Student: The target is a DUF2249 domain-containing protein from Dermatophilaceae.

Target sequence: MPELDARAIDPQIRQAAVFGVLIGLPPGNAATIVTDESPDLVLSLIGGQFAGQYAIEADRPADDEWRTTFTRLA

Starting nanobody, numbered sequentially: QVQLQESGGGLVQAGGSLRLSCAASGYTFSDYSSGWYRQAPGKEREFVAAIFSDGSTNYADSVKGRFTISRDNAKNTVYLQMNSLKPEDTAVYYCAAWRVRGRIPIYWGQGTQVTVSS

Co-folded model of the target and the binder:
């Protein structure tokens, strides 16, 4: 499963990079996005532009590590 | 079954105010984040405002200071108070709901038209 660590991406291009990974997913496929901020904030900013339907599962293994798996549904 | 139903749209003169409501059913409302998005003809759907399950909020720069998102957990309803409306605010406004756990899809309402005349 592909993983993007958005914490390593310049903040000025971070939103575009995350969006590009998610919109590129074929139905049935998933990707994990790693952030230091809540996935609620990320999703609020990009959720309106999604071409498909996504399901979300987030986990927080550390204070500065949110791991959010987005699954593109059929 | 999950349902989101927007209401409160209409025609208003520039400088006026409207309050949108989004009534939710079919899920535990307080566990979800809610948001408002809008789409003008020929444009992509864009973010307007969100209220997260912990009560914190986020706004698009274009609406900060004019729009306020709020919710009433007892009524399972999220609101968007829109003040100082401009013709550029003309769009179909959509309510969305999501939860970051449980592999639950993002839910969308059907939309309500807001038209701001100059």
């Amino acid at each position: 499963m592909p993983e993007l660590d958005a914490r390593a991406i310049d903040p000025q291009i971070r939103q575009a990079a995350v969006f590009g990974v998610l919109i590129g997913l074929p139905p049935g496929n998933a990707a994990t996005i790693v952030t230091d901020e809540s996935p609620d904030l990320v999703l609020s900013l990009i959720g309106g532009q999604f071409a498909g339907q996504y399901a979300i599962e987030a986990d927080r293994p550390a204070d500065d590590e949110w791991r959010t798996t987005f699954t593109r549904l059929a | 079954q999950v349902q989101l139903q927007e209401s409160g749209g209409g025609l208003v003169q520039a400088g006026g105010s409207l309050r949108l409501s989004c009534a939710a059913s079919g899920y535990t409302f307080s566990d979800y984040s809610s948001g408002w998005y809008r789409q003008a003809p020929g444009k992509e759907r864009e973010f307007v405002a969100a209220i997260f399950s912990d009560g914190s909020t986020n706004y698009a720069d274009s609406v900060k200071g004019r729009f306020t998102i709020s919710r009433d957990n007892a009524k399972n309803t999220v609101y968007l108070q829109m003040n100082s409306l401009k013709p550029e605010d003309t769009a179909v406004y959509y309510c969305a709901a999501w939860r970051v756990r449980g592999r639950i899809p993002i839910y969308w309402g059907q939309g309500t038209q807001v038209t701001v005349s100059s």

Tutor: All structures and binding outcomes here are predictions, with no measurements behind them.

Student: What does G102N do in the binder's CDR3?

Tutor: It gives a better predicted binder and becomes the working design. The glycine only grazes target I56 and E57, whereas N102 makes a backbone-to-backbone hydrogen bond with target A58. Since the side chain isn't the partner, asparagine may help by favoring a suitable loop shape.

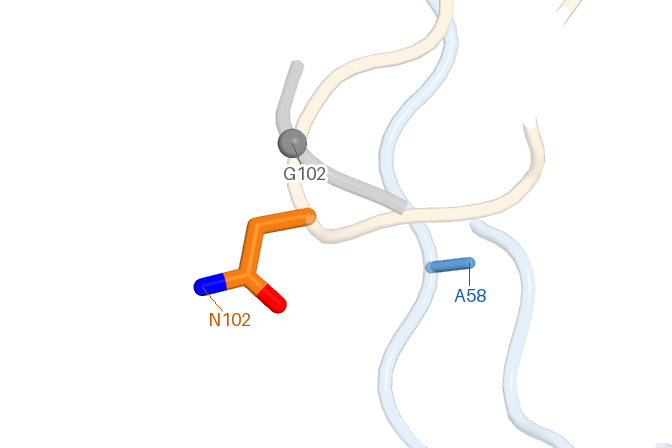
G102N near target A58, with the old binder laid onto the new pose; old side chains are gray, new ones orange and target residues blue. The close-ups each come from a single predicted structure, whose polar contacts are dashed; the discussion ignores those that don't recur across predictions.

Student: What about F52I/V100L/N102S/I106R?

Tutor: This is a far poorer predicted binder, with no reliable placement on the target. In the working design, CDR2's F52 rests against target D40, L41 and S44, while CDR3's V100 meets target P39 and W66. The mutant alters both, replaces N102 and puts a charge near target G47 and I56. No single swap can be blamed.

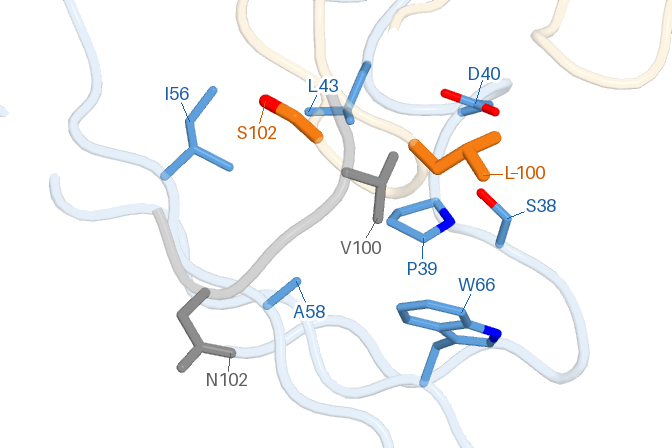
V100L and N102S laid onto the earlier pose, near target P39, A58 and W66.

Student: And V100M/R101Y in CDR3?

Tutor: Again a much poorer predicted binder, and its position is uncertain. Compact V100 fits against target P39 and W66, while R101 only brushes target A58. A longer methionine might crowd that spot, though the tyrosine could also be responsible.

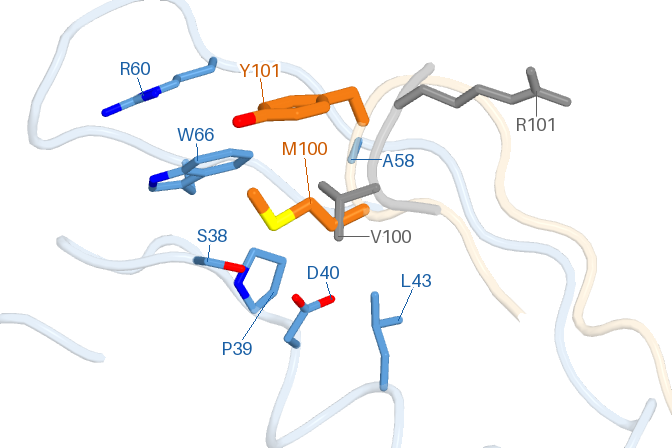
V100M and R101Y with target P39, A58, R60 and W66.

Student: How does S33I/R101D fare?

Tutor: It is a far poorer predicted binder, without a dependable pose. CDR1's S33 hydrogen-bonds to target D40, which isoleucine's side chain cannot do. That is a plausible cost, but the charge reversal at binder position 101 may matter too.

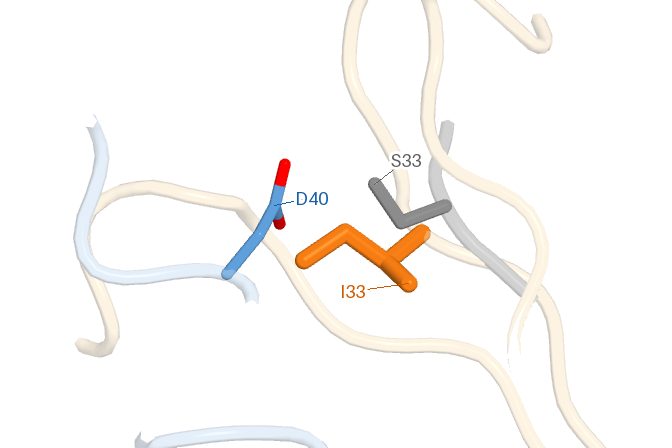
S33I laid onto the earlier pose beside target D40.

Student: What happens with S34T/F52Y/I104V/I106F?

Tutor: We get a better predicted binder, and all four swaps enter the working design. Y52 still lies against target D40 and S44 and adds a hydrogen bond to S44, as its hydroxyl allows, though it and binder N58 stop packing against target L41. In CDR3, F106 settles onto target L43 and G47, where isoleucine only skimmed G47 and I56. Glycine leaves a helix surface open, which may suit a flat ring.

V104 keeps isoleucine's packing on target L43 and I56 and its backbone bond to I56. CDR1 position 34 makes no lasting contact either way. Y52 and F106 look like the useful changes, but neither is isolated here.

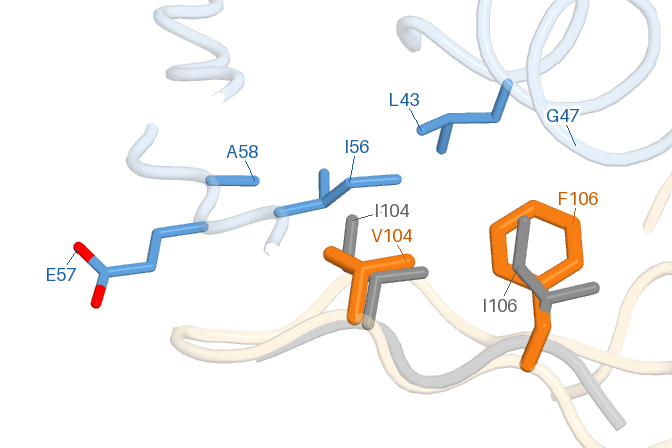
I104V and I106F with target L43, G47 and I56.

Student: What does F106Y do?

Tutor: It is about as good a predicted binder, so the working design keeps F106. Tyrosine retains target L43, hydrogen-bonds to its backbone and trades target G47 for I56. Framework residues Y37, E44 and R45 gain contacts with target G47, Q49 and G48, respectively. Either ring seems acceptable, and extra contacts need not add up to a gain.

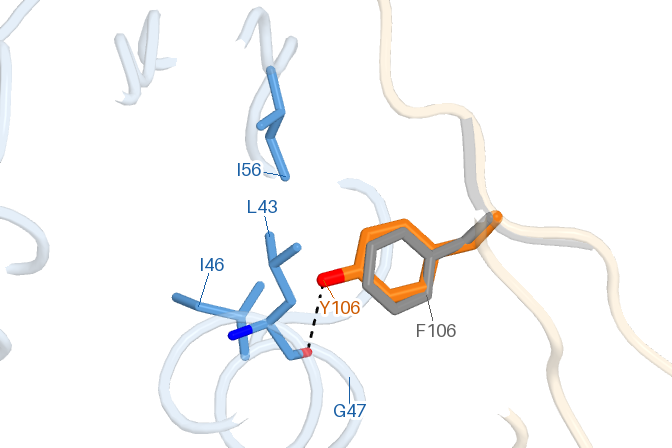
F106Y with target L43, G47 and I56.

Student: And R103K/F106W?

Tutor: That makes a poorer predicted binder. CDR3's K103 forms a salt bridge with target E57, which arginine hardly touches, and W106 still covers target L43 and G47. Binder Y37 and R45 also pick up target G47 and G48. However, binder R101 loses a backbone bond it has with target A58 in the working design, and V104 loses its packing on target L43. Either swap may shift the loop at a cost the salt bridge doesn't repay.

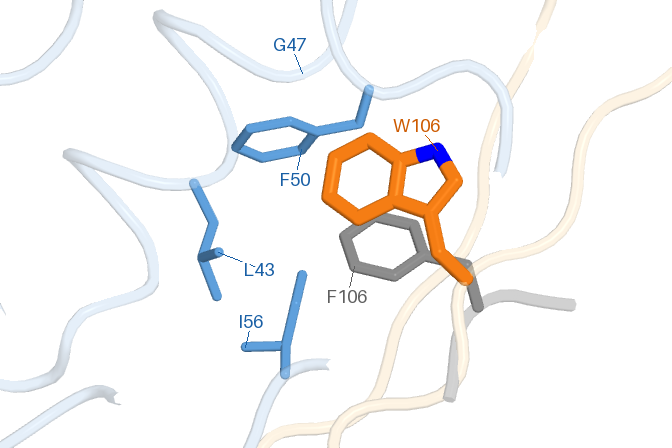
F106W with target L43, G47, F50 and I56.

Student: What about W98K in CDR3?

Tutor: This swap alone yields a far poorer predicted binder, with no trustworthy pose. W98 hydrogen-bonds to target D40 while lying against target L43 and S44. Lysine could in principle pair with the aspartate, but it lacks the broad ring, which probably matters on this helix.

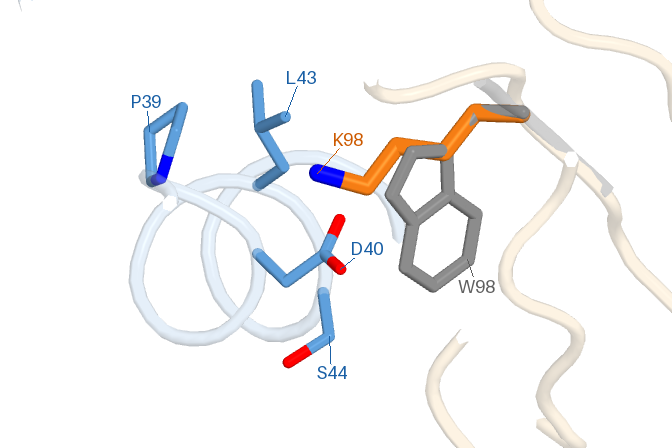
W98K laid onto the earlier pose, with target D40, L43 and S44.

Student: How does A50E/R103M turn out?

Tutor: It is a much poorer predicted binder and cannot be placed with confidence. CDR2's A50 lightly touches target S44, and R103 grazes target I56 and E57, so lost contacts explain little. Glutamate may put too much bulk and charge beside the helix, but its effect can't be separated from methionine's.

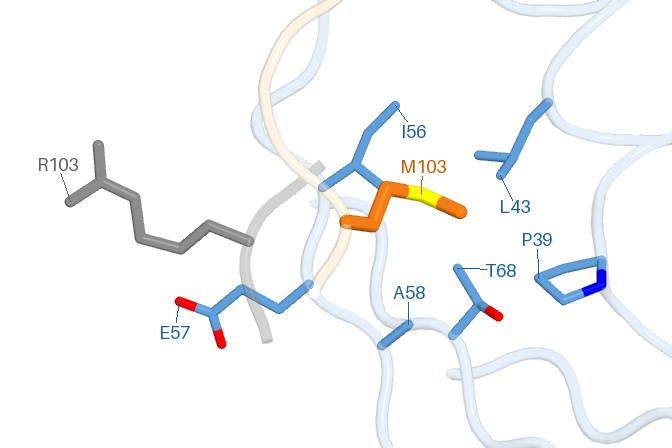
R103M laid onto the earlier pose, near target I56, E57 and A58.

Student: And S56R/V104F?

Tutor: The result is a far poorer predicted binder. In CDR2, R56 gains a salt bridge with target E37, where serine has no steady partner. But F104 only skims target Y54 and I56, giving up valine's packing on L43 and I56 and its backbone bond to I56. Binder R101 loses its bond to target A58 as well. Valine and isoleucine both fit at 104, so the larger ring may be prying CDR3 off the target strand.

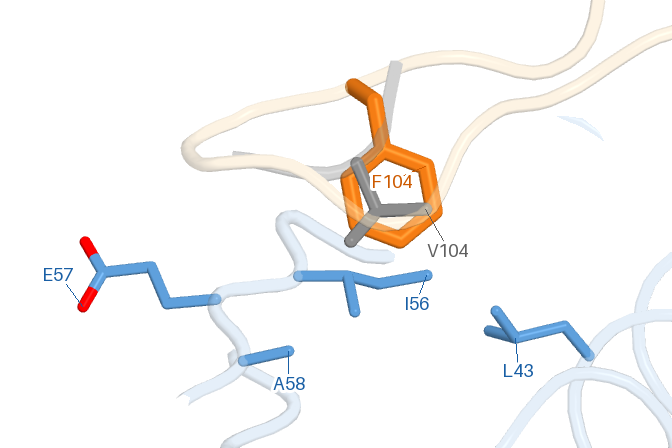
V104F with target L43, I56 and A58.

Student: What comes of R101Q/P105I in CDR3?

Tutor: A better predicted binder, so both swaps join the working design. Q101 keeps arginine's backbone bond with target A58, and neither residue at 105 touches the target consistently. The contacts don't explain the gain. Removing proline's constraint or arginine's charge might help the loop settle.

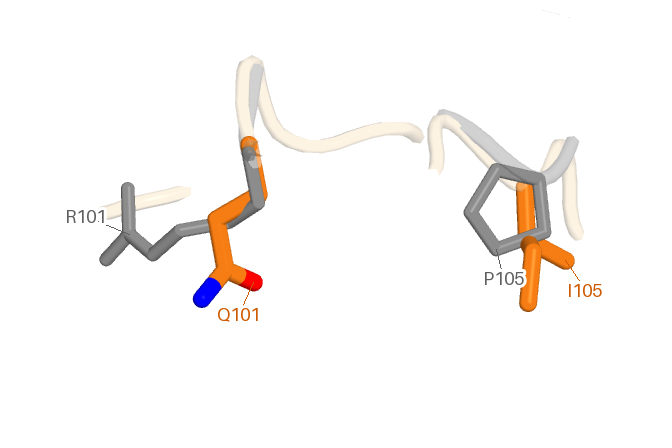
R101Q and P105I, with no target residue close enough to be drawn.

Student: What about S33R/N58I/V100F/F106L?

Tutor: This mutant is a far poorer predicted binder, with no convincing pose. It replaces the small serine bonded to target D40, enlarges the valine against target P39 and W66, and removes the ring over target L43, G47 and G48. CDR2's N58 only brushes target L41 and L45. Crowding and lost packing could both contribute.

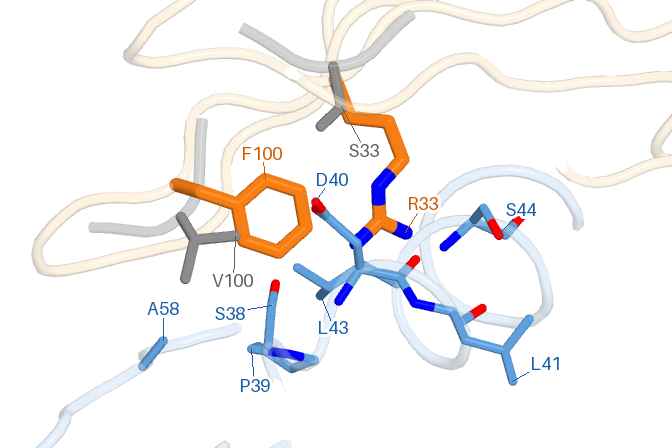
V100F and S33R laid onto the earlier pose, near target P39 and D40.

Student: And W98V?

Tutor: It is a much poorer predicted binder, and it docks differently. V98 lies against target G20 and G24, away from tryptophan's partners D40, L43 and S44. With both lysine and valine faring badly, the site seems to need tryptophan's combination of a large ring and a hydrogen-bond donor.

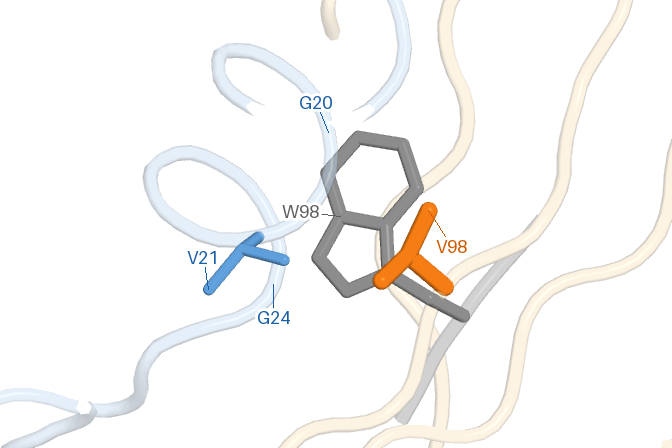
W98V with target G20, V21 and G24, the old binder laid onto the new pose.

Student: What does F106A do?

Tutor: It leaves a far poorer predicted binder. Alanine makes no steady contact where phenylalanine covers target L43, G47 and G48. Binder W108 gains target G47, but Y37 loses target Q49. This isolated swap supports the idea that the patch needs a sizeable side chain to cover it.

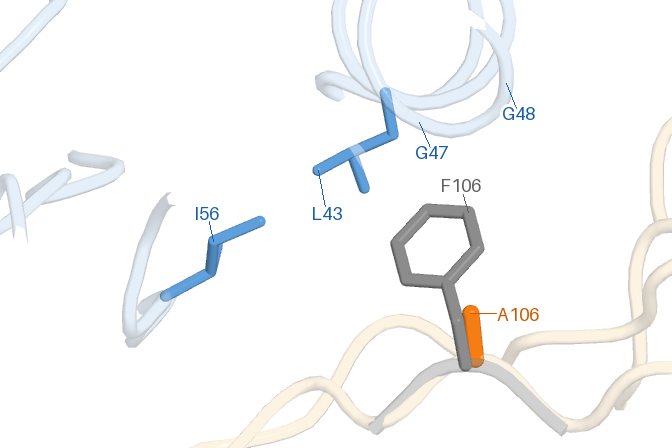
F106A with target L43, G47, G48 and I56.

Student: How about S33T/A50K/Y52M/N102D?

Tutor: That is a much poorer predicted binder, with its placement unresolved. Methionine gives up Y52's ring and its hydrogen bond to target S44, and lysine adds bulk and charge near that same serine. T33 and D102 are subtler changes at positions bonded to target D40 and A58. The cause could lie with any of them.

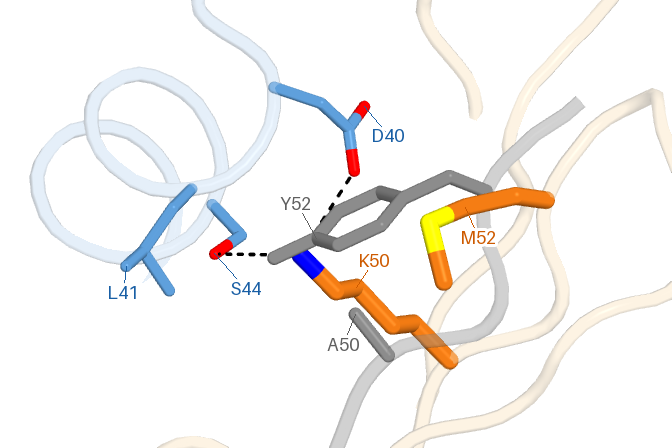
Y52M and A50K with target D40, L41 and S44.

Student: And N58D/N102R/V104F/F106A?

Tutor: It is a far poorer predicted binder, and no pose is reliable. F106A is costly alone, and V104F also appears in an earlier poorer mutant, so lost packing around target L43 is a likely cause. The new charges, at binder 58 near target L41 and L45 and at 102 near target A58, can't be judged separately.

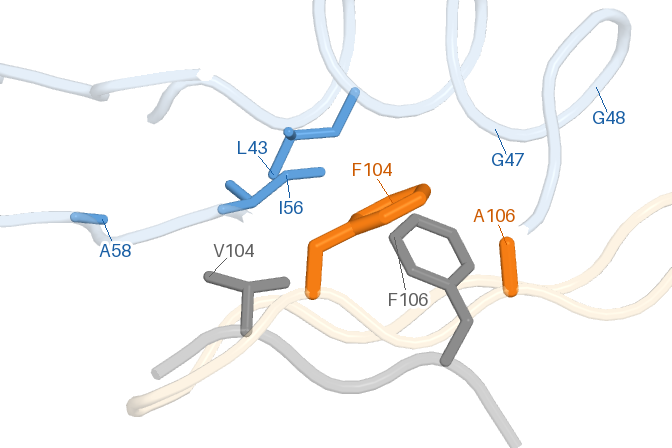
V104F and F106A with target L43, G47, G48 and I56.

Student: Which design comes out best overall?

Tutor: The one carrying S34T/F52Y/R101Q/G102N/I104V/P105I/I106F. It is a far better predicted binder than the start, with a confidently modelled interface.

Its sequence is: QVQLQESGGGLVQAGGSLRLSCAASGYTFSDYSTGWYRQAPGKEREFVAAIYSDGSTNYADSVKGRFTISRDNAKNTVYLQMNSLKPEDTAVYYCAAWRVQNRVIFYWGQGTQVTVSS

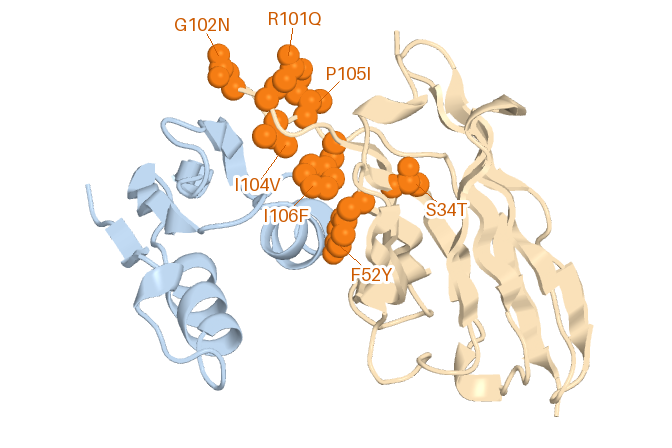
The final complex, with the target pale blue, the binder pale orange and side chains that differ from the start as orange spheres.

Student: So what does this target want from a binder?

Tutor: The predictions favor covering the target helix from D40 to Q49 with aromatic side chains. Binder W98 bonds to D40 and covers L43 and S44, while phenylalanine or tyrosine at 106 covers L43 and its surroundings. These positions have the clearest evidence. Binder Y52 and S33 supply hydrogen bonds to target S44 and D40, and framework Y37, F47 and W108 extend the contact along the helix.

They also favor a CDR3 that pairs its backbone with the target strand, through Q101 and N102 to A58 and through V104 to I56. Compact, branched side chains appear to suit binder 104, against target L43 and I56, and binder 100, against target P39 and W66.

They argue against replacing W98 or cutting 106 down to alanine. More tentatively, since those swaps come in groups, they disfavor extra bulk at binder 33, 100 or 104, charge at binder 50, and salt bridges gained at the expense of CDR3's packing and backbone bonds.